The target was the bacterial ribonuclease VapC.

Target sequence: MNVVDTSGWLAYFAGEPNAKHFAPALQTPQELVVPTVTLYEVFKVVLRESSESAALQAVAAMQKGTVVDLSPKLALAASKLSLQHALPMADAIILATAQAFEATLWTQDAHFKGLDGVKYVVKK

Starting binder sequence: QLTEEEKQRALEALESFIEDSEELADFLEERAEEDPENGEAYRKVSKIMENFAKQFRRMKELLKAL

The predicted pose of the binder on its target:
């Protein structure tokens, strides 16, 4: 099972240098878990930086994975991870979701560097 | 343990996410009315944003209880 954070999705859609690192997870949707906070963040960024059409297409692509809502259980877990690792709230929710599914978290966001279960790549 | 200042900053961040997602949901409903050809896609994403706002409201309530 795989989770890709907001930074990985945006790199993939934009064709950034690291897109090749995220592509295997994103092209295997049957093993892809998508936290709803990631849908929100990607939609908002693509809407602001590109177009409504591109933003709708991004959400449609992301929905090929298994979308996971923020349950009360995940919210409590995310709160603890945020404190433990000094993570921004959205990052903590994404990490909590990955842990709940025993998924690998793929990211280029340095907030996740060195954490268990995370495959971090330096943004080029 | 959260300090009162850390708790307050977290609550303010949650409130911002709630407000932004509710505004996005309203915006998308208006766009659905203006562009009927793509209306189903707009409403689907609007519903996602509404549900997201509800999820963050629940997280805000949990944090207040701490």
């Amino acid at each position: 099972m795989n989770v890709v954070d907001t930074s990985g999705w945006l790199a993939y859609f934009a064709g950034e240098p690291n897109a090749k690192h995220f592509a295997p997870a994103l092209q295997t949707p049957q093993e892809l878990v998508v936290p709803t906070v990631t849908l929100y963040e990607v939609f908002k960024v693509v809407l602001r930086e590109s177009s409504e059409s591109a933003a709708l297409q991004a959400v449609a692509a992301m929905q090929k994975g298994t979308v996971v809502d923020l349950s009360p259980k995940l919210a409590l877990a995310a709160s603890k991870l945020s404190l433990q690792h000094a993570l921004p709230m959205a990052d903590a929710i994404i990490l909590a979701t990955a842990q709940a599914f025993e998924a690998t978290l793929w990211t280029q966001d340095a907030h996740f560097k060195g954490l268990d279960g995370v495959k971090y790549v330096v943004k080029k | 343990q959260l300090t009162e200042e850390e708790k307050q900053r977290a609550l303010e961040a949650l409130e911002s996410f709630i407000e932004d997602s509710e505004e996005l949901a309203d915006f998308l409903e208006e766009r659905a009315e203006e562009d009927p050809e793509n209306g189903e896609a707009y409403r689907k994403v609007s519903k996602i944003m509404e549900n997201f706002a509800k999820q963050f409201r629940r997280m805000k309530e949990l944090l207040k209880a701490l």

All structures and binding effects described here were predicted by computation, and none was measured experimentally.

Trial 1 made the binder replacements F17→L + K44→R. F17, in the first helix, lay against target Y40, M89 and A90, while binder K44, in the second, grazed target Q63. The pair was predicted to diminish binding greatly and was discarded. No reliable pose emerged; leucine may have filled the aromatic ring's hydrophobic site poorly.

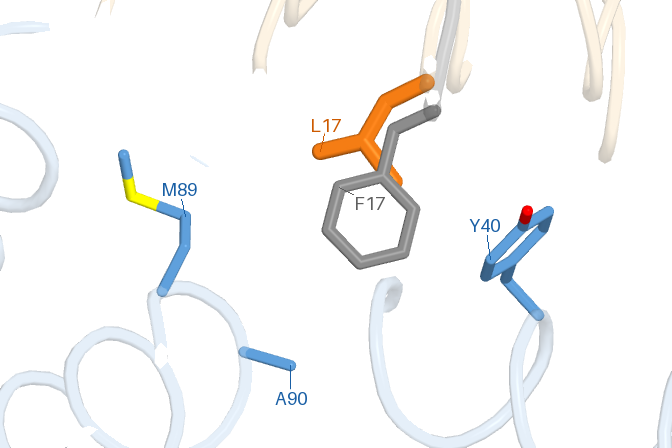
F17→L beside target Y40, M89 and A90, with the old side chain gray, the new one orange and target residues blue. These views use one predicted model apiece and draw its polar contacts as dashes; the discussion ignores those that don't recur across predictions.

Trial 2 tested D20→F + I48→L. D20 met target Y40 and formed a salt bridge with target K44; I48 brushed target L39, V59 and Q63. Predicted binding fell sharply, and the parent sequence stood. The variant could not be placed with confidence, possibly because phenylalanine removed the charge pairing.

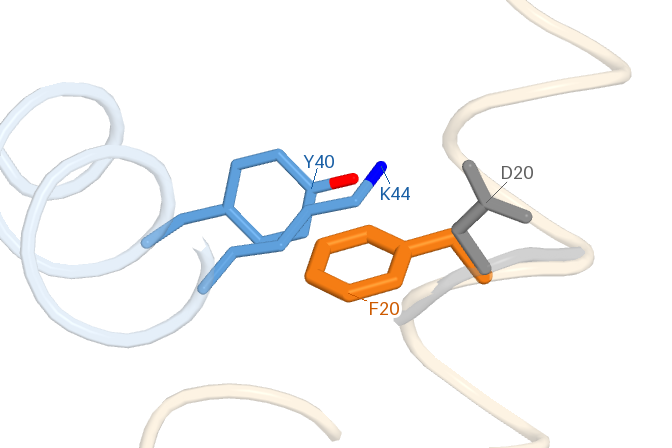
D20→F near target Y40 and K44, with the variant superimposed on the earlier pose.

Trial 3 returned to the same hydrophobic contacts of F17 and I48 with F17→N + I48→V. This pair was also predicted to diminish binding greatly and was dropped. The pose was uncertain. Both replacements shed nonpolar surface, a plausible cause, although their effects could not be separated.

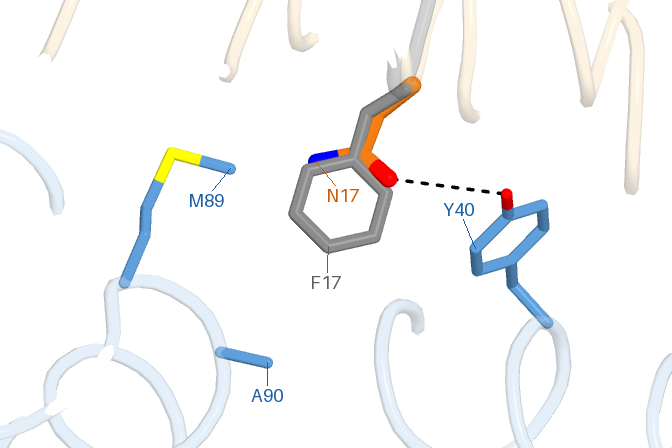
F17→N beside target Y40, M89 and A90.

Trial 4 combined A41→I + Q55→M in the second helix. A41 skimmed target L56, and Q55 hydrogen-bonded to target T36, D69 and the L70 backbone. A large predicted loss of binding ruled the pair out. Without a dependable pose the cause remained unclear, though either bulky nonpolar side chain might have fitted badly.

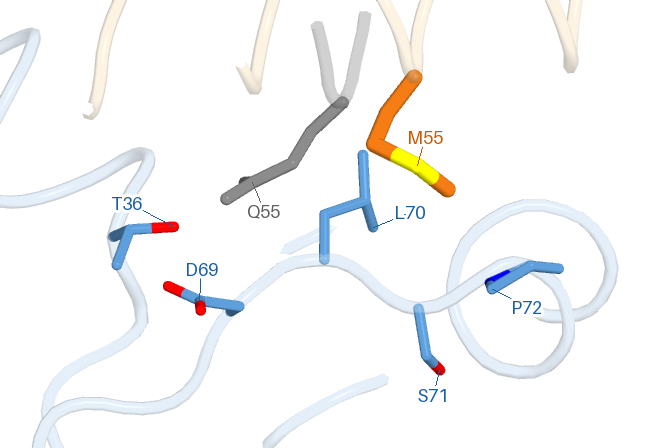
Q55→M among target T36, D69 and L70.

Trial 5 introduced A13→I + F52→P. A13 lightly touched target M89, while F52 rested on target T36, V37 and Y40. The variant was predicted to diminish binding severely and was rejected. No credible pose was found. Proline lacks the backbone amide hydrogen that a helix uses, so it probably distorted the second helix.

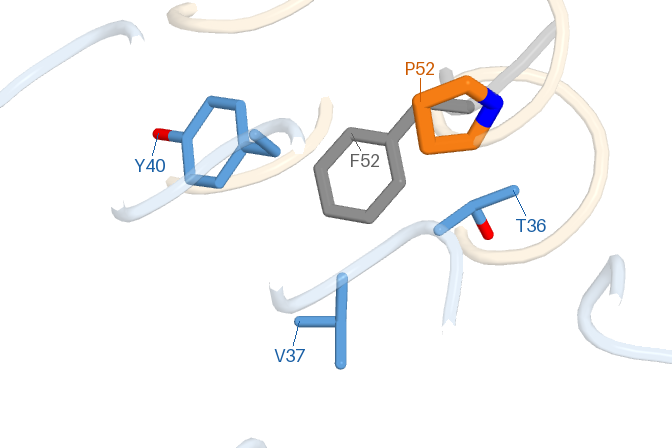
F52→P near target T36, V37 and Y40, with the variant overlaid on the earlier pose.

Trial 6 paired L14→Y + S21→W. L14 had no persistent target contact, and S21 sat against target Y40. Binding was predicted to diminish greatly, so the parent sequence remained. The complex could not be modelled confidently; tryptophan may have been too large for the space beside Y40.

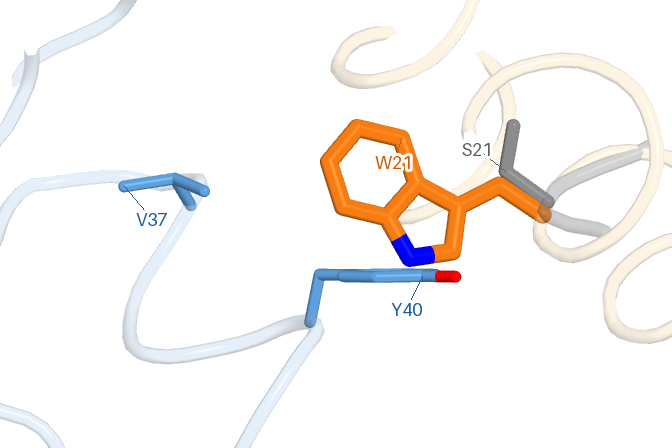
S21→W near target V37 and Y40, with the variant superimposed on the earlier pose.

Trial 7 tried L2→F + A13→S. L2, in the N-terminal loop, contacted target L83, and A13 grazed target M89. Together they were predicted to boost binding greatly, and the variant became the parent sequence. F2 reached both target S79 and L83, while S13 stayed marginal. The broader ring may have covered this patch better, but neither replacement was tested alone.

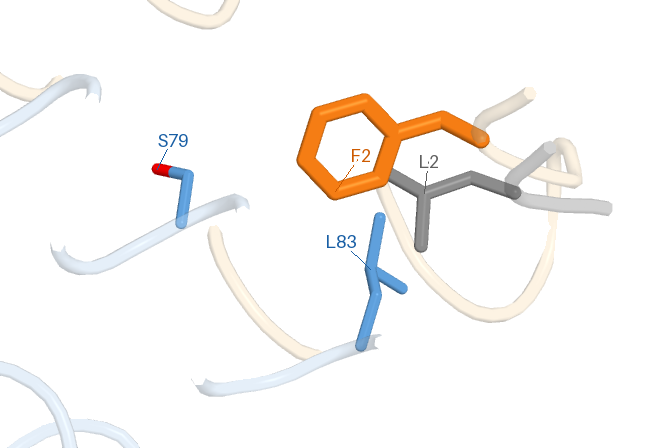
L2→F beside target S79 and L83.

Trial 8 made A10→G + M59→Q. A10 brushed target M89, and M59 lay against target L70, A75 and M89. The combination was predicted to diminish binding and was set aside. Q59 retained those neighbours, reached target I93 and hydrogen-bonded to target S79 and the A75 backbone. However, F2 lost target S79 and binder E6 lost target L83. Glycine may have loosened the first helix enough to outweigh the new bonds.

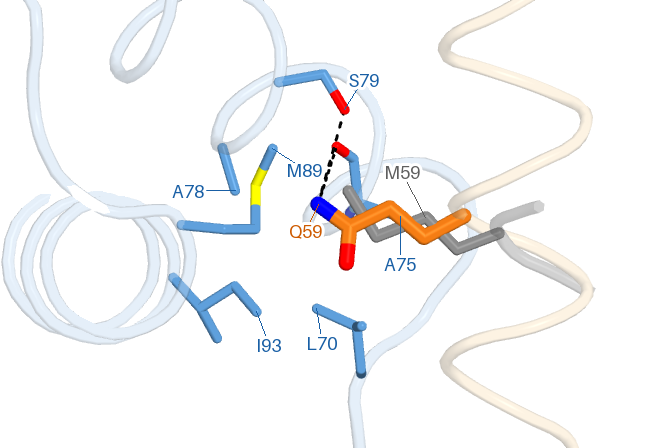
M59→Q among target L70, A75, S79, M89 and I93.

Trial 9 combined E6→Q + R58→V + M59→Q. The old residues touched target L83, P72 and the L70/A75/M89 patch, respectively. This set was predicted to boost binding and was carried forward. Q6 hydrogen-bonded to the target L83 backbone, V58 stayed against P72, and Q59 again bonded to target A75 and S79. Amides can donate hydrogen bonds to backbone carbonyls, which may explain the gain. The contrast with trial 8 suggested that the accompanying replacements mattered.

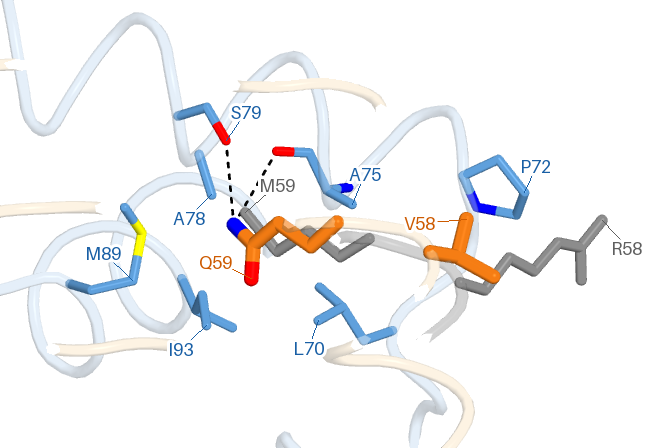
M59→Q + R58→V near target L70, P72, A75 and S79.

Trial 10 tested S21→T + F52→L. S21 now only grazed target Y40, while F52 covered target T36, V37 and Y40. The pair was predicted to boost binding, giving a new parent sequence. T21 settled against Y40, L52 kept T36 and Y40, and binder I48 gained contact with T36. A little more bulk at one position and less at the other probably improved the fit around the tyrosine.

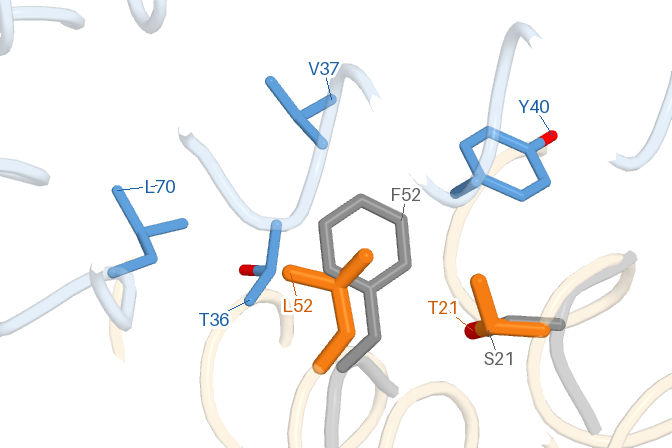
F52→L + S21→T around target T36, V37 and Y40.

Trial 11 introduced P36→G + A65→G, in the connecting loop and late in the second helix. Neither old residue had a lasting target contact. Predicted binding was essentially unchanged, and the parent sequence was kept. The glycines also stayed clear of the target, presumably explaining their tolerance.

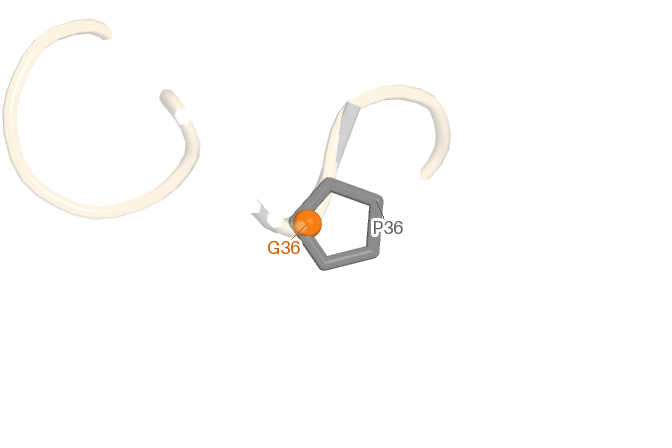
P36→G in the binder, with no target residue close enough to show.

Trial 12 made L28→A + Q55→A. L28 touched target F43; Q55 contacted target D69 and L70 and bonded to the latter's backbone. The predicted effect was neutral, so neither was adopted. A28 lost F43, and A55 kept only nonpolar contact with L70. Binder F27 and N38 gained target L47 and L56, respectively, perhaps compensating. The Q55 hydrogen bond appeared dispensable here.

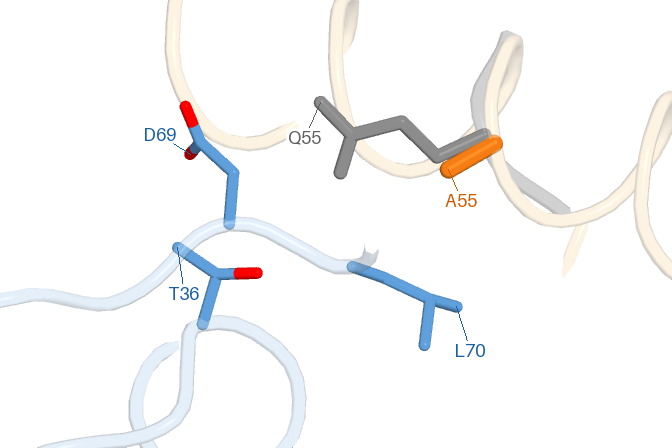
Q55→A beside target T36, D69 and L70.

Trial 13 paired R31→Y + Q59→N. R31 formed a salt bridge with target E52, and Q59 bonded to target A75 and S79. These replacements were predicted to diminish binding greatly and were discarded. No trustworthy pose remained. Tyrosine removed the positive charge, and asparagine may have been too short to reach glutamine's partners; either could have been responsible.

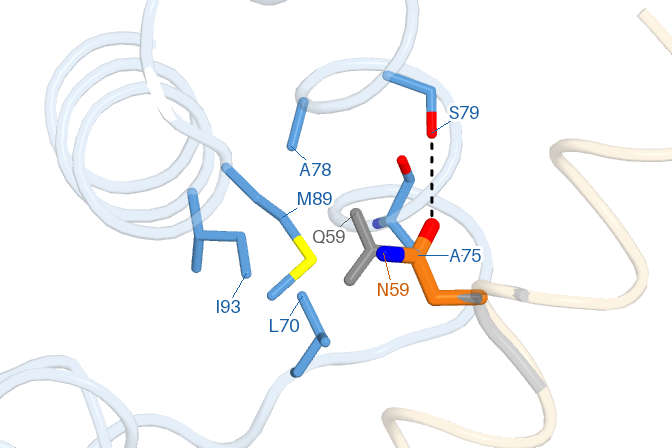
Q59→N near target L70, A75 and S79.

Trial 14 tried Y42→F + L62→I. Y42 hydrogen-bonded to target E52 and touched target L56, while L62 rested on target P72 and L76. Little change in binding was predicted, and the parent sequence stayed. F42 lost the hydrogen bond but touched both partners, and I62 kept leucine's contacts. Nonpolar coverage seemed sufficient at both positions.

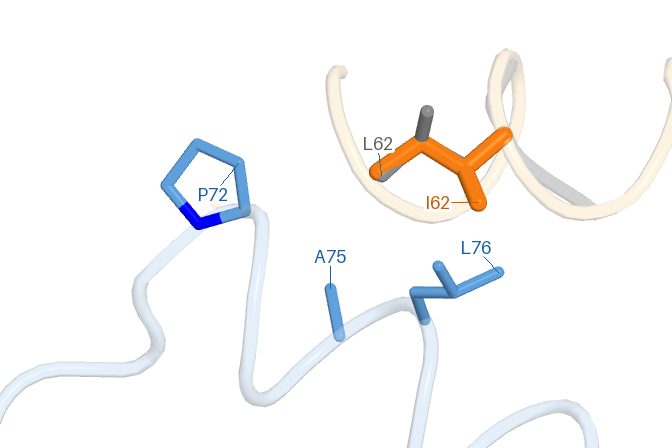
L62→I beside target P72, A75 and L76.

Trial 15 combined K7→I + Y42→F + K44→N. Binder K7 and K44 skimmed target L83 and Q63, respectively, and Y42 met target E52 and L56. Predicted binding held about level, and the set was not retained. I7 remained marginal, F42 touched both of tyrosine's partners, and N44 hydrogen-bonded to Q63. That peripheral bond may have offered little over bonding to water.

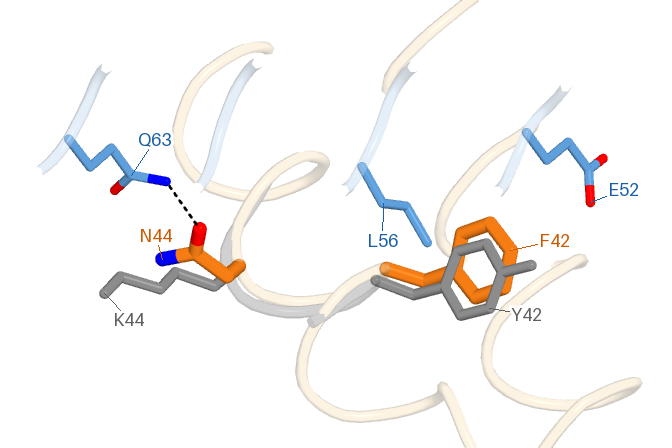
Y42→F + K44→N near target E52, L56 and Q63.

Trial 16 tested K7→I + Y42→F alone, altering the same contacts with target L83, E52 and L56. Again no appreciable change in binding was predicted, leaving the parent sequence in place. I7 and F42 behaved as before, so comparison with trial 15 suggested that K44→N had contributed little.

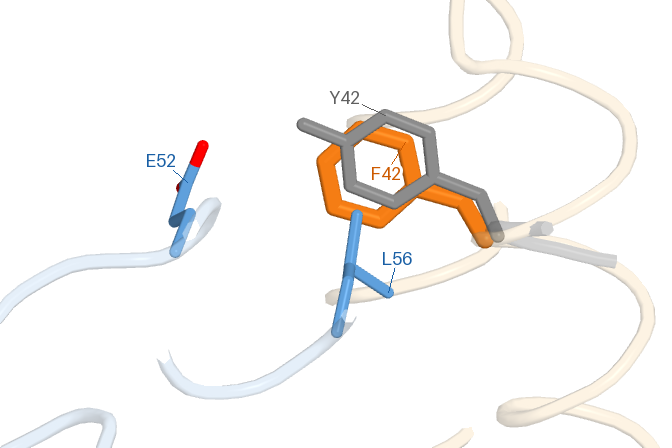
Y42→F beside target E52 and L56.

Trial 17 introduced Q6→A + R31→K. Q6 bonded to the target L83 backbone, and R31 paired with target E52. Binding was predicted to stay much the same, and the variant was not adopted. A6 only grazed L83, whereas K31 preserved the salt bridge. Either positive side chain apparently served, and the Q6 bond seemed inessential.

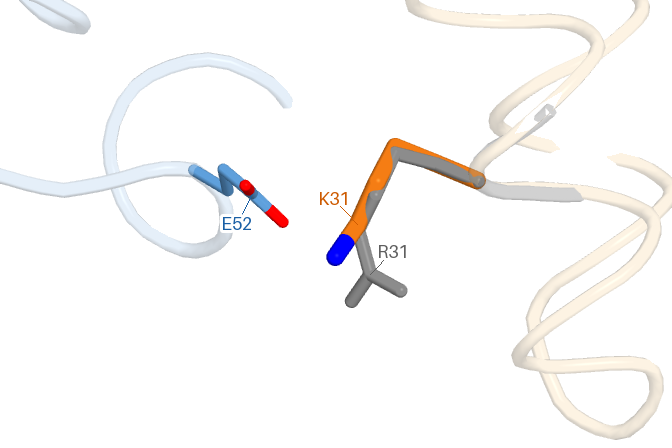
R31→K beside target E52.

Trial 18 made F27→V + L66→P. F27 lay against target E52, and the C-terminal L66 against target L76, S79 and K80. The pair was predicted to diminish binding greatly and was rejected. Neither new residue maintained target contact, and F2, I48 and L63 in the binder also lost contacts. Losing a hold at both ends of the interface probably loosened the complex.

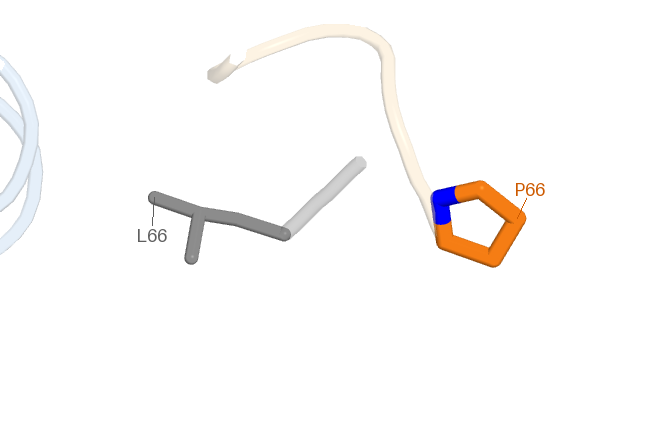
L66→P, with the old binder overlaid on the new pose and no target residue close enough to show.

The best design was that of trial 10, carrying L2→F + E6→Q + A13→S + S21→T + F52→L + R58→V + M59→Q. It had a confidently modelled interface and was predicted to bind far better than the starting binder.

Final binder sequence: QFTEEQKQRALESLESFIEDTEELADFLEERAEEDPENGEAYRKVSKIMENLAKQFRVQKELLKAL

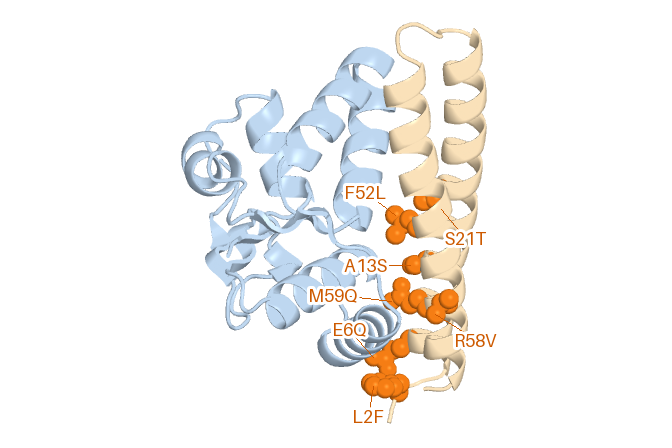
The final complex, with the target pale blue, the binder pale orange and side chains that differ from the start as orange spheres.

The predictions favored a largely hydrophobic face around target Y40, F43 and M89, supplied by binder F17, L24, M49 and L52, with a small threonine at 21. Binder F2, L62, L63 and L66 covered the target helix spanning P72 to Q84, where Q59 provided hydrogen bonds, and F27 bordered target E52. The favored designs also kept an acid at binder 20 opposite target K44, and arginine or lysine at 31 opposite target E52. Hydrogen bonds from binder 6, 42 and 55 appeared optional.

Because replacements were always tested in combination, the cautions remain inferences. The predictions weighed against shrinking binder F17, F27 or Q59, removing either salt bridge, putting a large ring at 21, placing glycine at 10, or using proline at 52 or 66.